Q: The target is a nuclear transport factor 2 family protein from Chloroflexota: MRRFLLTIFASLILTACAQGDAAEVVEKYLEAKVASDADQLVSLSCKDWEAQAQLDAAPFESVDAEIQDMSCKADGESGEYTLVKCEGKIVVAYRGESREFNLNESTYRAIEEDGEWKMCGEQ

The starting nanobody, numbered sequentially, is: DVQLVESGGGVVQPGGSLRLSCVASGYTGNPELIGWYRQAPGKEREKVAHIVFGVIEVYADSAKGRFTISRDESKNTVYLQMNSLRPEDTAAYYCRAIYVRLAKEYWGQGTLVTVSS

Predicted starting complex, target first:
């Protein structure tokens, strides 16, 4: 009874920390993306996403972009992935015009590789 | 696999106009970036105009006010309308597209534009 309860508590605590770290890496990825920082995007990515991450910066090279009101949270699992959903928006400005792209239109995938949380694409 | 095929190049006099087309085939998704580069003889390839995120039109300074990029999504085609052409616009014009989901960038074979009197 006592050892079983301690095992349940330890498992729940580890899961909560992992879910927080999963959301954090996705937030860092999104910030690097709007900054057009391809090296950072690759470094934050799992092996299977690195090629896509290399290209994910290019559309932002010629525009001013920022993230507003971003809040990401872990929300479910798919296989080995922790699913991450984000609130907020990307605001892109070019020559006095702006466009908004809602972050809640995507679900992101995070996974732990070699003890580090990594962004691993979209569901 | 995606193929980009350019057309519409040719020989025109200064002040003339040309419309370039780039047809994308082999994939039904939209690119995150599609547009035009050019390379004049002996020069580096340079940006001309791009559409990013399907809606934002970005122009090089040399193109602003003379060139217009547009897209017909139903035909998977991107156009470059080039007006008030100058001899310095003489170059091979290349279509480029980036499909993040495919982890690929693609280049067309190019279409030649010559502006001479």

A: Every structure and outcome here comes from computational prediction, with no experimental confirmation.

Q: The first mutant changes the nanobody's Ile56 to Arg. This CDR2 residue lies against the target's Val92, Tyr94, Arg99 and Phe101. What happens?

A: Predicted binding is far weaker, with no reliable placement of the nanobody. The patch is largely hydrophobic and already has an arginine, so a long, positive side chain probably suits it poorly.

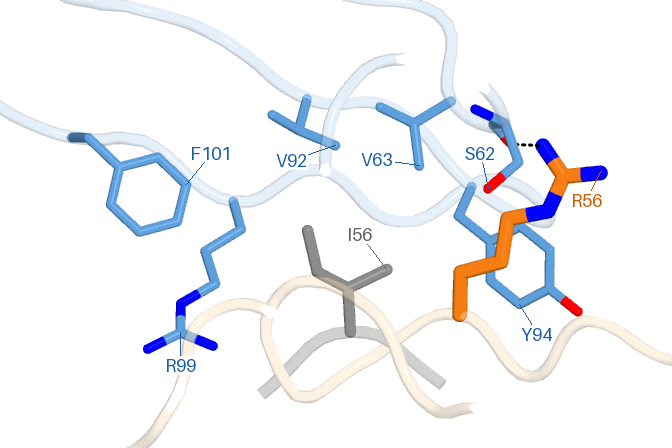
Ile56 to Arg near the target's Val92, Tyr94, Arg99 and Phe101, with the old side chain gray, the new one orange and target residues blue. Dashes in these pictures mark polar contacts in a single prediction; the discussion ignores those that don't recur across predictions.

Q: What about Val52 to Tyr in CDR2 with Ala103 to Gly in CDR3? Val52 meets the target's Pro59, and Ala103 its Ala51 and Gln52.

A: The mutant ranks far worse and has no dependable binding position. Tyrosine may be too bulky, or glycine may loosen CDR3.

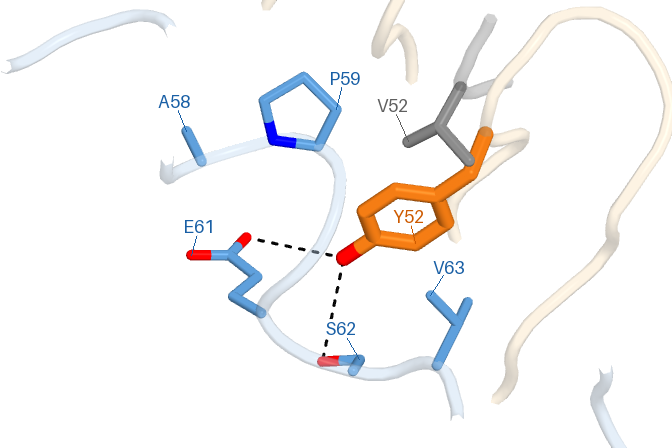
Val52 to Tyr, with the target's Ala58, Pro59 and Glu61.

Q: CDR2's Tyr59 makes a backbone hydrogen bond with the target's Tyr94. What does Tyr59 to Phe do?

A: Computed binding is essentially unchanged, so the starting design stays. The backbone bond survives, and the hydroxyl appears dispensable.

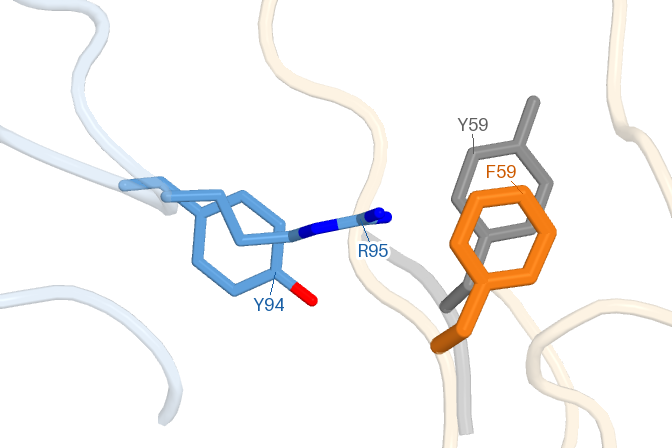
Tyr59 to Phe, with the target's Tyr94 and Arg95.

Q: And Glu57 to Lys with Val100 to Asn? Glu57 in CDR2 grazes the target's Tyr94, while Val100 in CDR3 rests on its Gln52, Leu55 and Asp56.

A: Predicted binding is stronger, and this becomes the best design so far. Asn100 hydrogen bonds to the target's Gln52, and Lys57 brushes its Tyr94 and Glu97. The nanobody's Leu33 and Glu105 gain contacts with the target's Ala58 and Leu55, respectively, while its Ile56 and Ala103 lose some. A polar residue may suit this partly polar stretch of helix, though either substitution could be responsible.

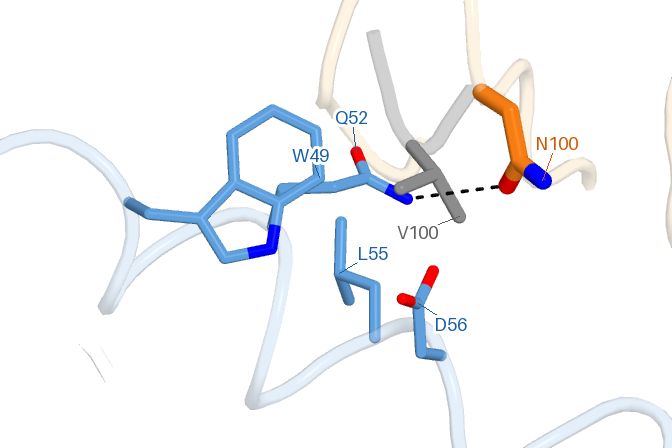
Val100 to Asn, with the target's Gln52, Leu55 and Asp56.

Q: In CDR2, Phe53 nestles among the target's Pro59, Phe60, Val92 and Phe101, with a backbone bond to its Arg99. Gly54 has no consistent contact. How do Phe53 to Glu and Gly54 to Asp fare?

A: Computed binding goes down sharply, and no credible complex emerges. Burying a charge in that hydrophobic cluster is probably costly, and the loop may also need glycine's flexibility.

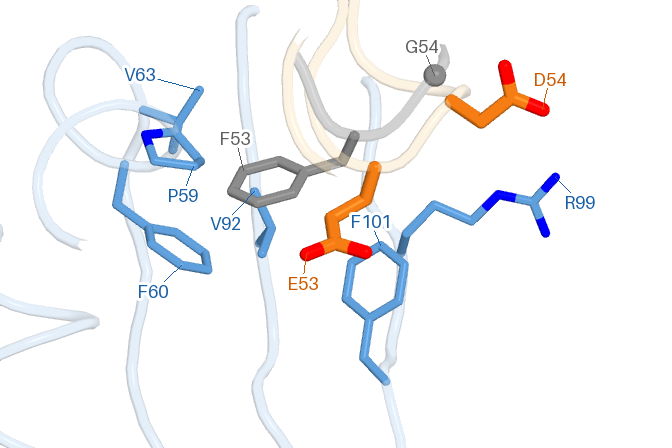
Phe53 to Glu and Gly54 to Asp, near the target's Pro59, Phe60, Val92 and Phe101.

Q: What of Val55 to Asp with Tyr59 to Asp? Val55 in CDR2 leans on the target's Arg99, and Tyr59 has its backbone bond to the target's Tyr94.

A: The modelled interface improves, and both substitutions are carried forward. Asp55 forms a salt bridge with the target's Arg99, and Ile56 regains contact with that arginine. Asp59 keeps the backbone bond, adds another hydrogen bond to the target's Tyr94 and pairs with its Arg95. Complementary charge likely explains the gain, though each aspartate's share is unknown.

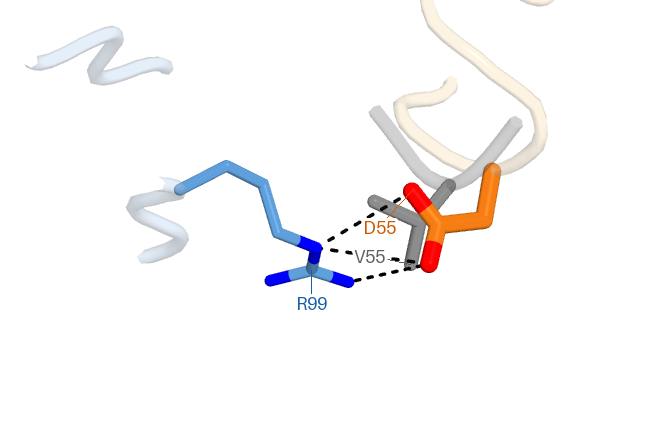
Val55 to Asp, with the target's Arg99.

Q: CDR1's Leu33 covers the target's Ala58 and Pro59, and Asp55 pairs with its Arg99. What follows from Leu33 to Ile with Asp55 to Ser?

A: This mutant is predicted to bind much more weakly. Ile33 keeps both contacts, but Ser55 only skims the target's Glu97 and Arg99. The lost salt bridge is a plausible cause, although isoleucine's different branching may also matter.

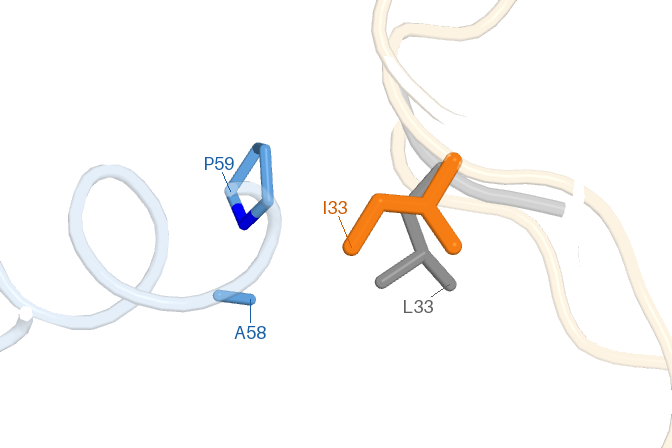
Leu33 to Ile, with the target's Ala58 and Pro59.

Q: How about Phe53 to Leu, where the ring sits among the target's Pro59, Phe60, Val92 and Phe101?

A: It is predicted to bind more tightly and becomes the best design so far. Leucine reaches the same residues. In CDR3, the nanobody's Arg101 gains a backbone bond to the target's Gln52 and a salt bridge and close contact with its Glu122, while Asn100 loses its hydrogen bond. A smaller hydrophobic side chain may let the whole nanobody settle more favorably.

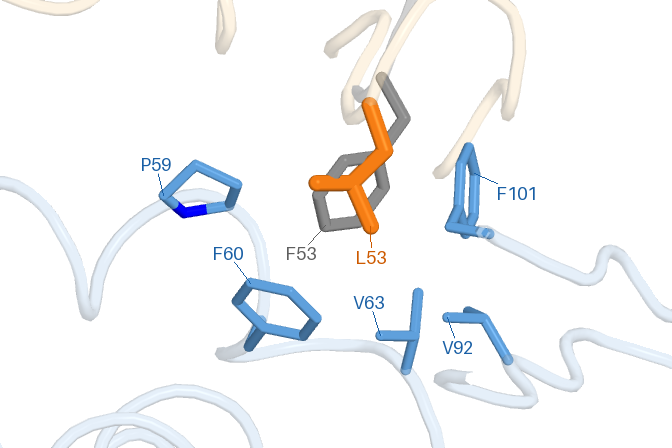
Phe53 to Leu, with the target's Pro59, Phe60, Val92 and Phe101.

Q: CDR2's Val58 contacts the target's Tyr94, and Asn100 now only grazes its Trp49, Gln52 and Glu122. What about Val58 to Tyr with Asn100 to Gln?

A: The modelled interface deteriorates greatly. Tyr58 adds contact with the target's Ser62, and Gln100 hydrogen bonds to its Asp56. However, the nanobody's Arg101 loses its backbone bond to the target's Gln52 and its close fit against Glu122. Either larger side chain might displace the loops.

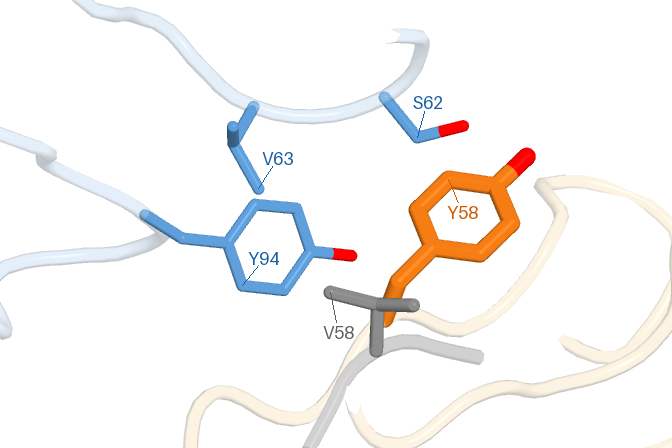
Val58 to Tyr, with the target's Ser62, Val63 and Tyr94.

Q: What does Asn100 to Val do alone, given asparagine's faint contacts with the target's Trp49, Gln52 and Glu122?

A: It ranks worse. Valine again lies against the target's Gln52, Leu55 and Asp56, but Arg101 loses the same contacts as in the previous mutant, and Leu33 slips off the target's Pro59. Asparagine's value may lie in the loop position it allows.

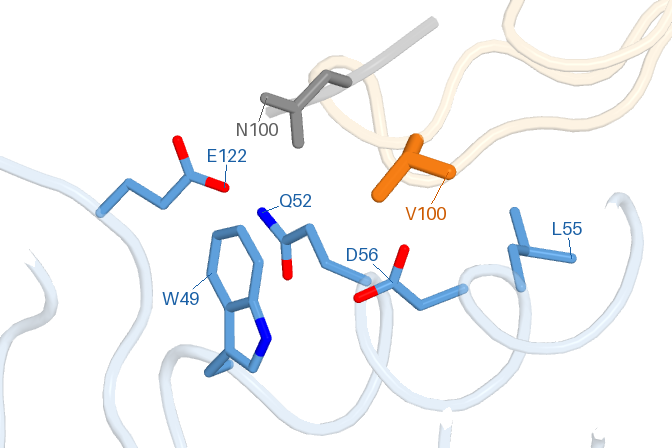
Asn100 to Val, with the target's Gln52, Leu55, Asp56 and Glu122.

Q: And Glu32 to Gln, a CDR1 position at the fringe of the target's Pro59?

A: Predicted binding stays about level, and the substitution is not kept. Glutamine is equally peripheral, so the charge seems unimportant, although the nanobody's Arg101 loses a hydrogen bond to the backbone of the target's Gln123.

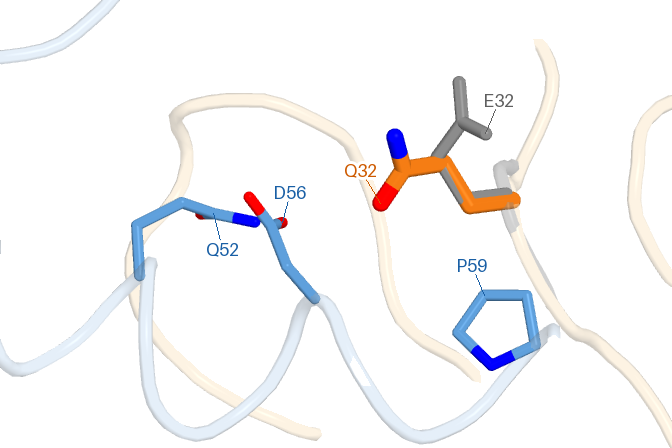
Glu32 to Gln, with the target's Gln52, Asp56 and Pro59.

Q: What happens with Leu33 to Gly, where leucine covers the target's Ala58 and Pro59?

A: Computed binding goes down steeply. Glycine makes no lasting contact. Asn100 regains its bond to the target's Gln52, but Arg101 loses its own, along with the salt bridge to the target's Glu122. Leucine probably fills a hydrophobic gap and helps position CDR3.

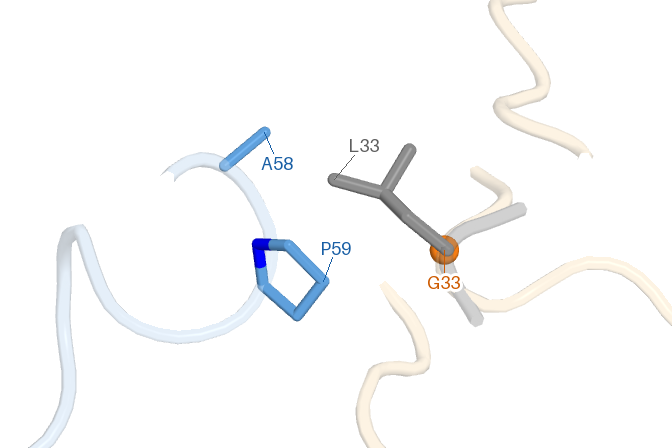
Leu33 to Gly, with the target's Ala58 and Pro59.

Q: What about Leu33 to Phe at that same site, with Leu102 to Ala? Leu102 in CDR3 hardly reaches the target's Gln52.

A: Predicted binding is weaker. Phe33 keeps leucine's contacts, and Ala102 makes a backbone bond to the target's Gln52. Meanwhile, the nanobody's Lys64 and Ala103 lose touch with the target's Arg95 and Ala51, respectively. The ring may fit less well, but this pair cannot establish that.

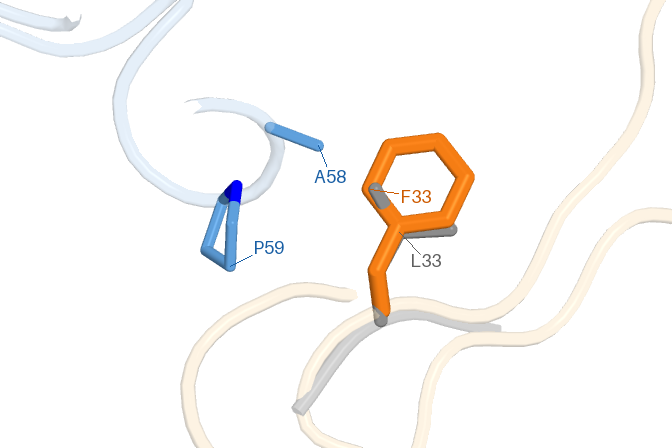
Leu33 to Phe, with the target's Ala58 and Pro59.

Q: CDR3's Lys104 just brushes the target's Leu55. How does Lys104 to Val compare?

A: It ranks about the same and is not adopted. Valine's contact is equally marginal, presumably too little for hydrophobicity to count.

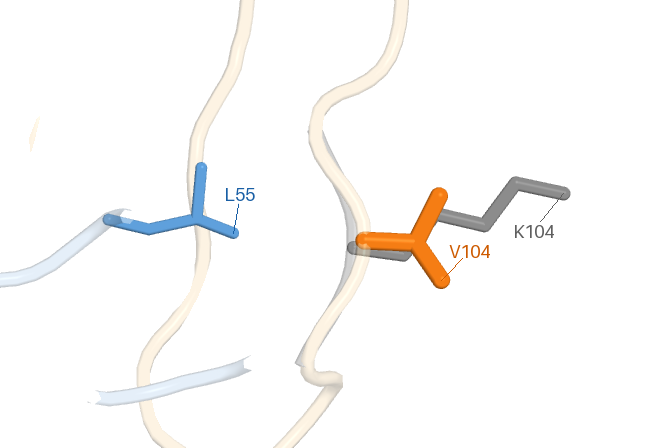
Lys104 to Val, with the target's Leu55.

Q: And Lys57 to Pro with Asp59 to Tyr? Lys57 skims the target's Tyr94, while Asp59 bonds to both its Tyr94 and Arg95.

A: The mutant is predicted to bind more weakly. Both new residues merely graze the target's Tyr94. Position 59 loses its hydrogen bonds and salt bridge, the nanobody's Asp61 also parts from the target's Arg95, and CDR3's contacts shift. Since tyrosine made the backbone bond earlier, proline may be distorting the strand, on top of the lost charge.

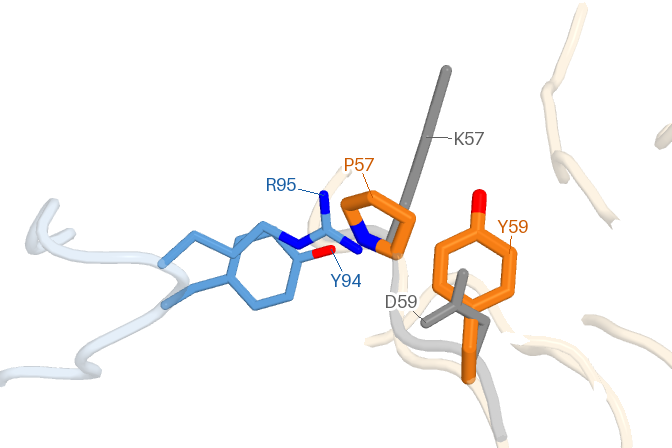
Asp59 to Tyr and Lys57 to Pro, with the target's Tyr94 and Arg95.

Q: What comes of Asp55 to Trp with Ile56 to Gln? Asp55 pairs with the target's Arg99, and Ile56 sits on its Val92, Tyr94, Arg99 and Phe101.

A: It ranks much worse. Trp55 spreads over the target's Val92, Tyr94, Glu97, Ser98 and Arg99 and hydrogen bonds to Glu97, but Gln56 has no stable contact, and CDR3 loses some of its hold. Tryptophan's broad contact apparently cannot replace the salt bridge and isoleucine's hydrophobic fit together.

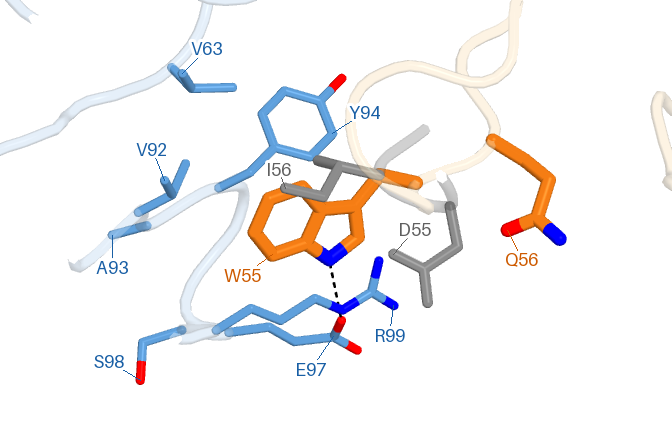
Asp55 to Trp and Ile56 to Gln, with the target's Val92, Tyr94, Glu97 and Arg99.

Q: How about Val58 to Ile with Arg96 to Tyr? Val58 contacts the target's Tyr94, and Arg96 in CDR3 lies at the edge of its Ala58.

A: Predicted binding is far weaker. Ile58 adds contact with the target's Ser62, and Tyr96 grazes its Leu55. The nanobody's Asp59 loses a hydrogen bond to the target's Tyr94, and its Asp61 and Lys64 detach from the target's Arg95. Extra bulk at 58 may shift this region, or Arg96 may support the nanobody's own structure.

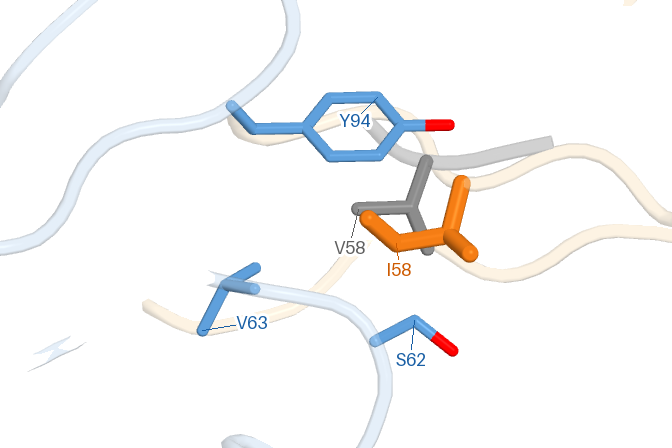
Val58 to Ile, with the target's Ser62, Val63 and Tyr94.

Q: Which design is best overall?

A: The one carrying Phe53 to Leu, Val55 to Asp, Glu57 to Lys, Tyr59 to Asp and Val100 to Asn. It ranks far better than the start, with a confidently predicted interface.

Its sequence is: DVQLVESGGGVVQPGGSLRLSCVASGYTGNPELIGWYRQAPGKEREKVAHIVLGDIKVDADSAKGRFTISRDESKNTVYLQMNSLRPEDTAAYYCRAIYNRLAKEYWGQGTLVTVSS

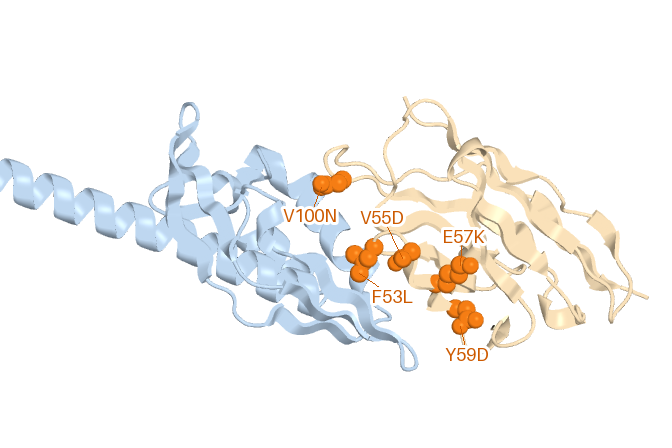
The final complex, with the target pale blue, the nanobody pale orange and side chains that differ from the start as orange spheres.

Q: What does this target want from a binder?

A: The predictions favor a hydrophobic center of moderate bulk: the nanobody's Leu33, Val52, Leu53 and Ile56 against the target's Ala58, Pro59, Phe60, Val92 and Phe101, with Val58 on its Tyr94. Around that, they favor complementary charges. The nanobody's Asp55 meets the target's Arg99, its Asp59 and Asp61 meet Arg95, and its Lys47 meets Glu61. In CDR3, asparagine is preferred to valine at 100, apparently helping Arg101 engage the target's Gln52 and Glu122, while Ile98 and Glu105 cover the target's Leu55.

The predictions argue against arginine at 56 and glycine at 33. Evidence from paired substitutions also cautions against charged or polar residues at 53 and 56, extra bulk at 52 and 58, proline at 57 and removing either CDR2 aspartate. Positions 32 and 104 appear tolerant. New contacts alone are a poor guide, since several mutants gain them locally while giving up others across the interface.